Mycoredoxin 1 is a small redox protein from Corynebacterium. The site considered here spanned the loop and helix around its active-site cysteines, together with neighboring loops and part of a strand. The binder was a nanobody, and residues are numbered sequentially along each chain. All structures and binding outcomes described here were computed, and none was measured.

Target sequence: MSDPVTIYMTDWCPFCKKLISNLDRTETPYTLINVDEDTEAATWVESVNEGNRVVPTVRYSDGTHATNPPAGDVRGKHAELSA

Starting nanobody: QVQLVESGGGLVQAGGSLRLSCAVSGRTSDDYADGWFRQAPGKEREFVATIEDEDDIILYADSVKGRFTISRDTAKNMVFLQMNSLKIEDTALYYCAVFAMIRDEETGNDYLEDYWGQGTQVTVSS

Predicted structure:
């Protein structure tokens, strides 16, 4: 994946919109994957959340992930991965 | 155990206003987001507005920005949608929804529960 931050989300999830809105406000770049439209993405999200499709789940380019992270954590990790 | 009762729908002339109300009971101390969604006949349900409980972050669909206002009375457990400058295309069944992000403290994982009302009809006439 080309971006340091990938957000697994749904279009109607208020927690997803909260995270995305906060990242937009600080101009933190990301890629979105809608798990309602991508079966492989949904499977991966379930695999890192004990079988539950929890959104938002963020995947980083270094192979780590975070389930429902605060925007500040995502922004900091993005800066670290972009240095 | 979250229970939702919507009210305030009805027939209104284009350009008019309505205020929708949603009485919410059964909340715990978990993180909540409250919202309004709508569905017109033959269309998919669409997001209208959300308000997140702890940070009061408010989001609107582009089609309603500047015309609709979501608000909350936390003491009364009420969520409102003030709809102004109504258009014929706002005609839909409007749903109140509550989303709870719940932490399983034994595993440390979060999971999402969603709760929906039965809907209240808004019909906008020319």
């Amino acid at each position: 994946m080309s971006d340091p931050v990938t957000i697994y989300m749904t279009d109607w999830c208020p927690f997803c919109k909260k995270l995305i809105s906060n990242l937009d406000r600080t101009e933190t770049p990301y890629t979105l994957i809608n798990v309602d439209e991508d079966t492989e993405a949904a499977t991966w999200v379930e695999s890192v959340n004990e079988g539950n499709r929890v959104v938002p789940t963020v995947r980083y380019s270094d192979g780590t992930h975070a389930t429902n992270p605060p925007a500040g954590d995502v922004r900091g990790k993005h800066a670290e991965l972009s240095a | 155990q979250v229970q939702l009762v919507e009210s305030g729908g009805g027939l209104v002339q284009a350009g008019g206003s309505l205020r929708l109300s949603c009485a919410v009971s059964g909340r715990t101390s978990d993180d909540y987001a409250d919202g309004w969604f709508r569905q017109a006949p033959g269309k998919e349900r669409e997001f209208v507005a959300t308000i997140e409980d702890e940070d009061d972050i408010i989001l609107y669909a582009d089609s309603v920005k500047g015309r609709f206002t979501i608000s909350r009375d936390t003491a009364k457990n009420m969520v409102f949608l003030q709809m102004n400058s109504l258009k014929i295309e706002d005609t839909a069944l409007y749903y109140c929804a509550v989303f709870a992000m719940i932490r399983d403290e034994e595993t440390g994982n979060d999971y999402l529960e969603d709760y929906w009302g039965q809907g209240t009809q808004v019909t906008v006439s020319s």

Each variant was compared with the template, the best design up to that point. The first carried Y111R in CDR3. The starting nanobody had no reliable pose, so the tyrosine had no assignable contacts. The calculation favored the variant, which became the template. R111 made no consistent contact with the target, leaving the gain unexplained.

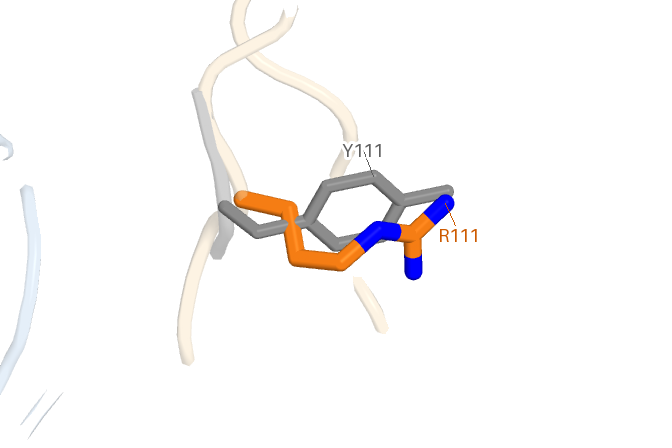
Y111R with the old binder laid onto the new pose, the old side chain gray and the new one orange; target residues, blue in these close-ups, are too distant to be drawn. In every panel, a dashed line is a polar contact in that particular model; a bond that most other predictions lack is treated as absent in the text.

D31N and A33I were made together in CDR1, where D31 had grazed target F15 and N68, and A33 had rested against target P14 and F15. The pair was strongly disfavored and gave no dependable pose. Isoleucine may have overfilled a space suited to alanine, but the mutations were not tested separately.

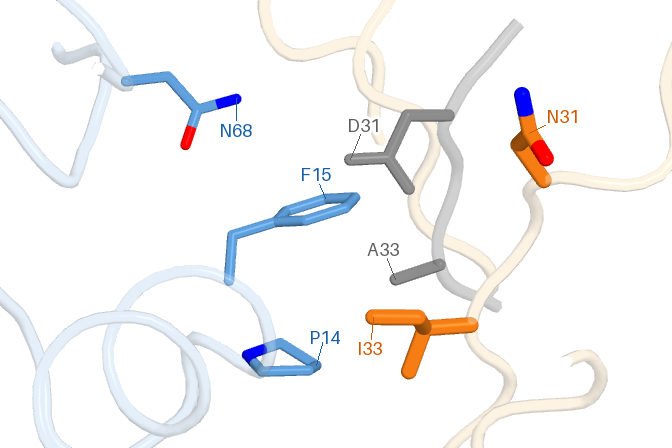
D31N and A33I with target P14, F15 and N68.

Y32S in CDR1 was combined with L112K in CDR3. The tyrosine had brushed target F15, and the leucine had lain against target V54. The calculation was indifferent, and the template stayed. Both contacts persisted, with the hydrocarbon stem of lysine perhaps standing in for leucine.

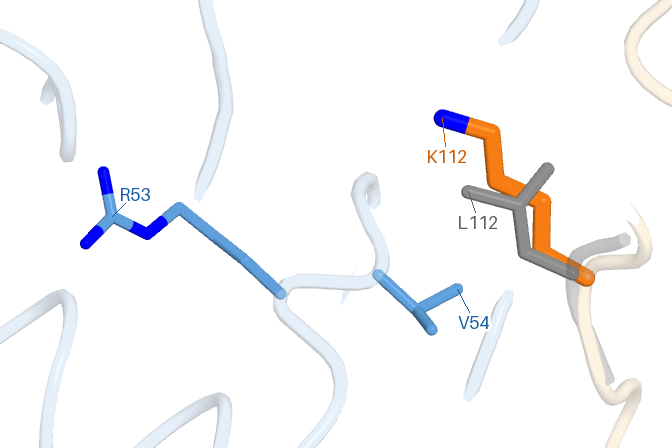
L112K with target R53 and V54.

Y32L altered the same tyrosine, at the edge of target F15. This mutation was heavily disfavored, and the pose became uncertain. Since serine had been tolerated, loss of the ring was an unlikely cause, and so faint a contact did not explain the result.

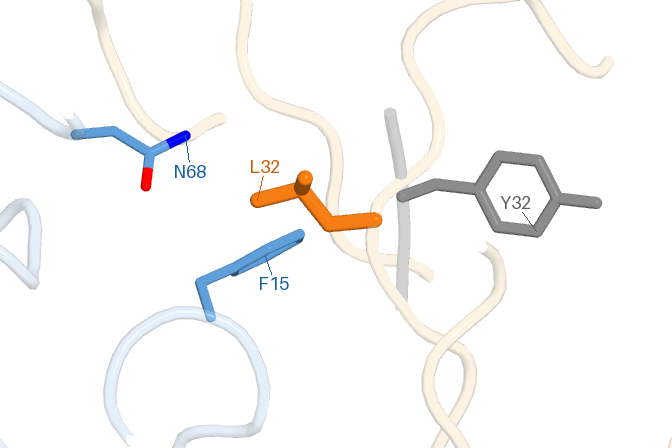
Y32L laid onto the earlier pose, with target F15 and N68.

The next variant paired T50V in CDR2 with R103F in CDR3. Binder T50 had hydrogen-bonded to the backbone of target W12 and touched target P14, while R103 had skimmed target P70. The calculation disfavored the pair. V50 kept only the proline contact, and F103 had no steady partner. Binder L59 also left target C13 and P14, and binder N109 lost its hydrogen bond to the target T67 backbone. Valine resembles threonine without the hydroxyl, so the missing bond to W12 was a plausible, though not isolated, cause.

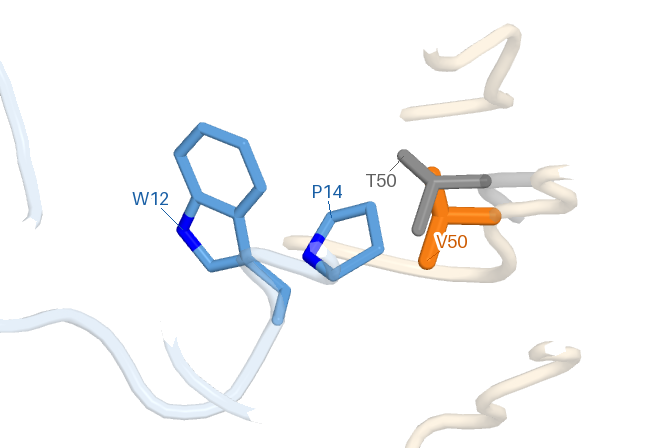
T50V with target W12 and P14.

N109R replaced the CDR3 asparagine that lay against target T67 and bonded to its backbone. It was favored and carried forward. The arginine formed a salt bridge with target E50. Binder T50 gained packing on target W12, and binder L112 gained contact with target F15 and a backbone hydrogen bond to target N52. The new ion pair and packing apparently outweighed the losses, which included binder E54's salt bridge to target K18 and binder D110's backbone bond to target T67.

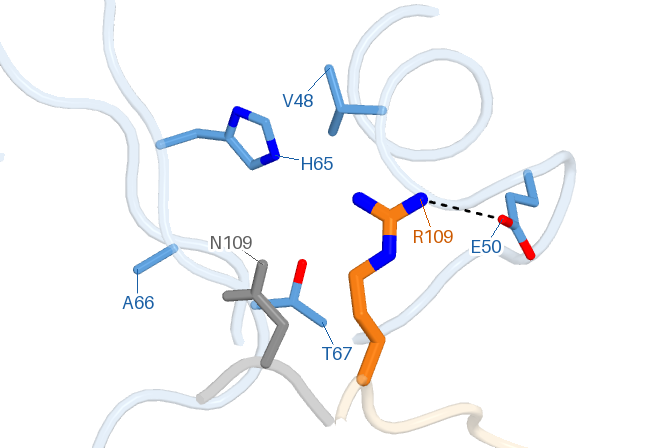
N109R with target V48, E50, H65, A66 and T67.

F99L and L112F exchanged residue types within CDR3. F99 had pressed against target W12, and L112 had touched target F15 and V54 while its backbone bonded to target N52. The exchange was strongly disfavored, with no reliable pose remaining. Reduced coverage of the tryptophan, crowding by the new ring, or both could have been responsible.

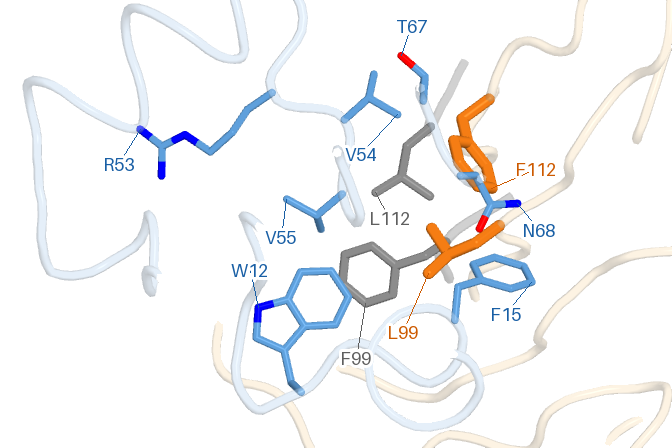
F99L and L112F with target W12, F15, V54 and their neighbors.

Another variant joined L59T in CDR2 with F99D. L59 had fitted against target W12, C13, P14 and K17, and F99 against W12. The calculation disfavored it by a wide margin and could not place it with confidence. Both mutations put polar groups beside the tryptophan, where shedding their water would probably be costly.

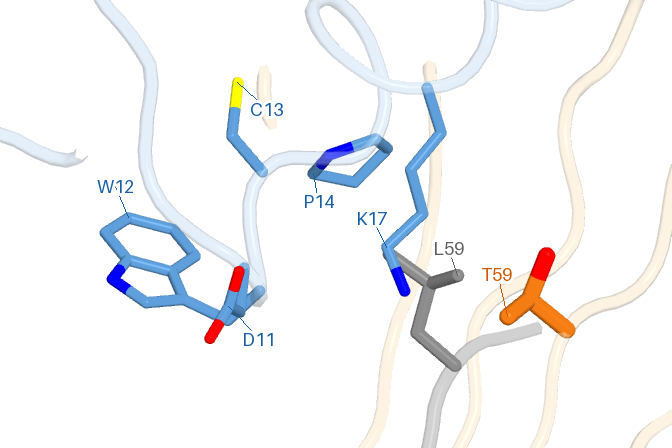
L59T with target D11, W12, C13, P14 and K17.

R111M changed an arginine that by now lightly touched target N52 and V54. It was disfavored, although methionine settled against N52. Arginine had thus outperformed both tyrosine and methionine, possibly through its charge, but the contacts offered no clear reason.

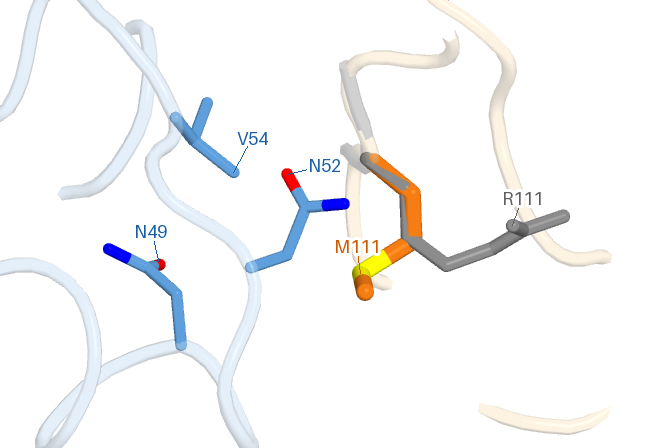
R111M with target N49, N52 and V54.

D31W was made at a CDR1 position with only a glancing contact to target F15. The calculation strongly disfavored it, and no trustworthy pose emerged. That contact explained little, though the aspartate may have helped shape its own loop.

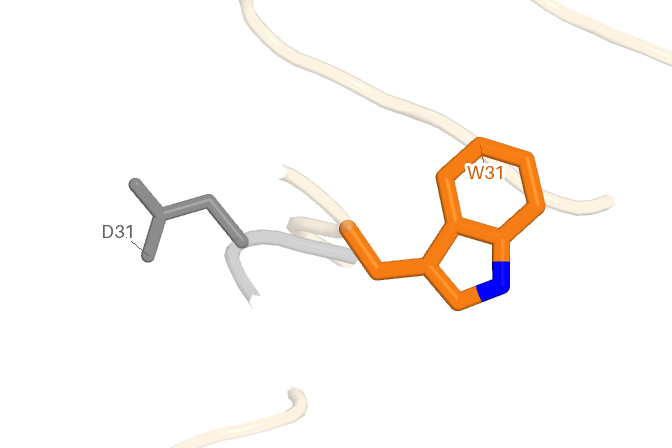
D31W laid onto the earlier pose, with no target residue near enough to be drawn.

T50Y was combined with R109S. Binder T50 had touched target W12 and P14 and bonded to the W12 backbone, while R109 had paired with target E50. The combination was sharply disfavored and left the pose unresolved. Serine could not keep the salt bridge, and tyrosine was probably too large for the threonine's place, so either might have done the damage.

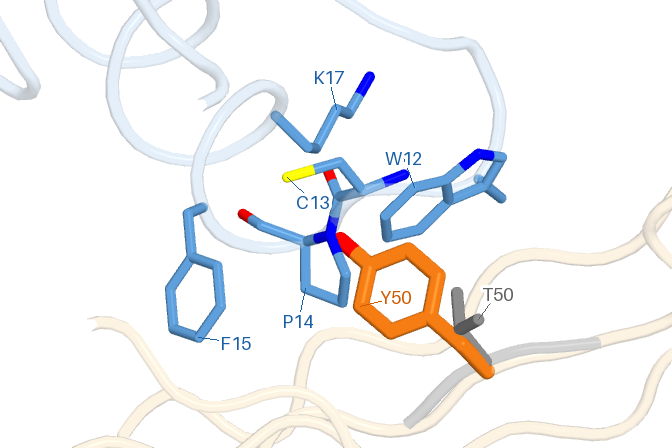
T50Y laid onto the earlier pose, with target W12, C13, P14, F15 and K17.

E52R reversed the charge of a CDR2 residue resting on target P14. The calculation favored this variant, making it the template. R52 touched both P14 and F15 of the target, and binder D31 closed on F15, while binder D55 lost its packing against target K18. The longer side chain probably helped by covering more of the proline and phenylalanine rings.

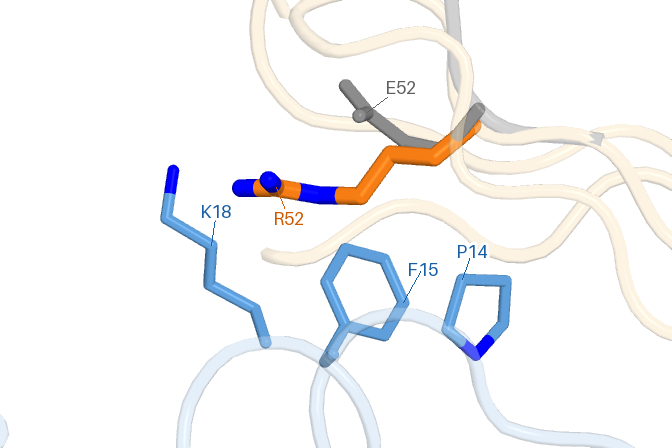
E52R with target P14, F15 and K18.

I57T and L59A trimmed two CDR2 side chains. I57 had lain along target P14, K17 and K18, and L59 against target W12, C13, P14 and K17. Together they were heavily disfavored. T57 no longer reached K18, and A59 lost C13 and P14, suggesting that the smaller residues left this surface poorly filled.

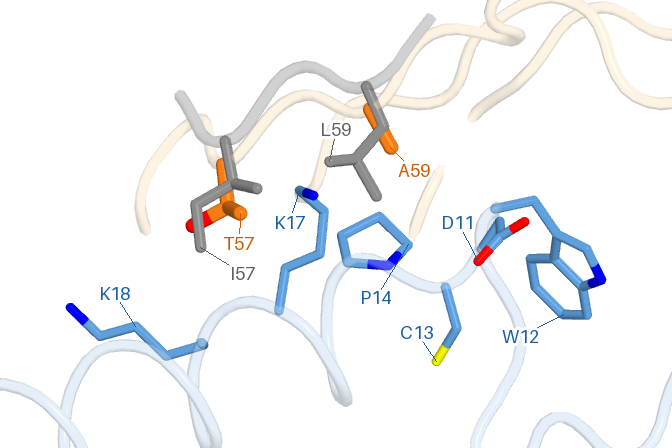
I57T and L59A with target D11, W12, C13, P14, K17 and K18.

F99L was then made alone, at the phenylalanine beside target W12. It was disfavored by the calculation. Leucine still touched W12 and binder D55 regained target K18, but binder D31 and A33 lost their packing on target F15. The altered shape may have shifted how the nanobody sat. The penalty was milder than for the earlier pair, hinting that L112F had contributed there, although the templates differed.

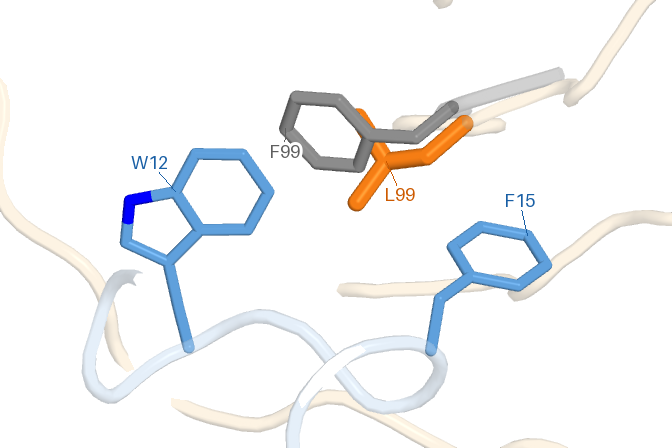
F99L with target W12 and F15.

L59Y replaced the leucine facing target W12, C13, P14 and K17. The calculation strongly disfavored it and found no convincing pose. A rigid phenol ring was probably too bulky for this recess.

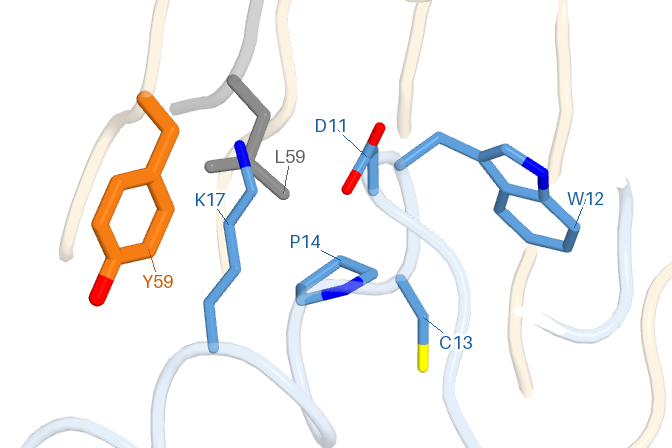
L59Y with target D11, W12, C13, P14 and K17.

F99I and D110W came together in CDR3. F99 had contacted target W12, and D110 had touched and hydrogen-bonded to target N68. This variant was favored and became the template. I99 kept the W12 contact, W110 spread over target T67 and N68, and binder R109 added packing to its salt bridge with target E50. The broad indole may have more than repaid the lost hydrogen bond, and isoleucine may have fitted where leucine had not, but neither mutation could be credited alone.

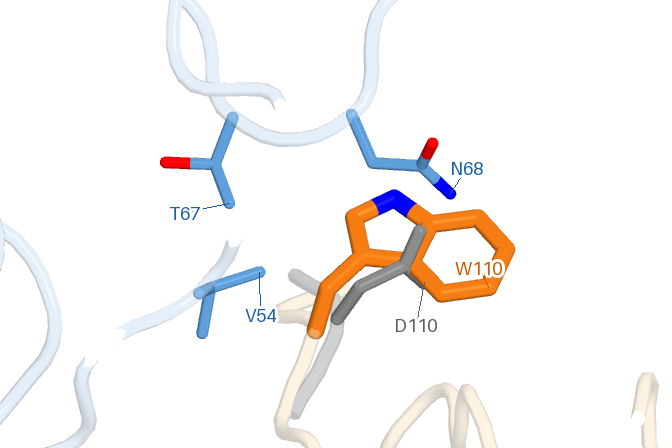
D110W with target V54, T67 and N68.

L59F put phenylalanine in place of the leucine against target W12, C13, P14 and K17. It was disfavored by a large margin. The ring kept only P14 and K17. Binder T50 lost its bond to the target W12 backbone, binder F47 left target D11, and binder A33 left target F15. New contacts from binder R52 to target K18 and binder L112 to target V55 did not compensate. As with tyrosine, the ring probably could not fit, and here it seemed to displace its neighbors.

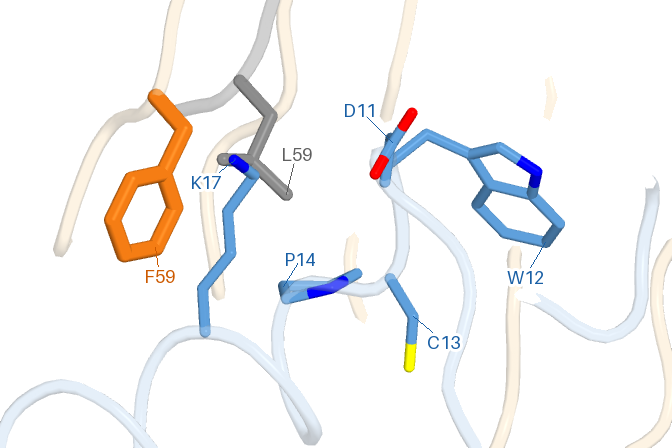
L59F with target D11, W12, C13, P14 and K17.

The best design overall carried Y111R, N109R, E52R, F99I and D110W. The calculation favored it far above the starting nanobody and gave it a confidently predicted interface.

Final nanobody: QVQLVESGGGLVQAGGSLRLSCAVSGRTSDDYADGWFRQAPGKEREFVATIRDEDDIILYADSVKGRFTISRDTAKNMVFLQMNSLKIEDTALYYCAVIAMIRDEETGRWRLEDYWGQGTQVTVSS

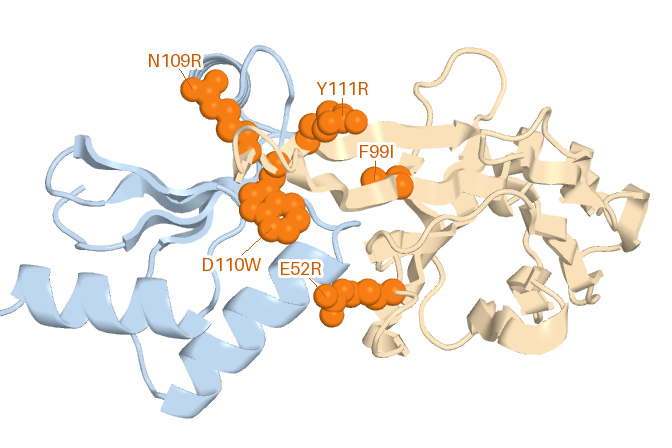
The final complex, with the target pale blue, the binder pale orange and the side chains that differ from the start as orange spheres.

The predictions favored a close, largely nonpolar fit around target W12, P14 and F15. Binder framework residues F37 and F47 joined T50, L59 and I99 around the tryptophan, while binder D31, A33, R52, I57, M101 and L112 shared the proline and phenylalanine. In the binder, the preferred residues were leucine at 59, a small hydrogen-bonding threonine at 50, a hydrophobic residue of suitable shape at 99, and arginine at 52, despite the like charge of nearby target K18, which paired with binder D55. On the CDR3 side, the predictions favored arginine at 109 opposite target E50, arginine at 111 for unclear reasons, and, together with I99, tryptophan at 110 over target T67 and N68. They argued against rings at binder position 59, leucine at 32 or 99, and tryptophan at 31. On the weaker evidence of paired mutations, they also argued against shrinking 57 and 59, enlarging 33 or 50, or placing a charge at 99.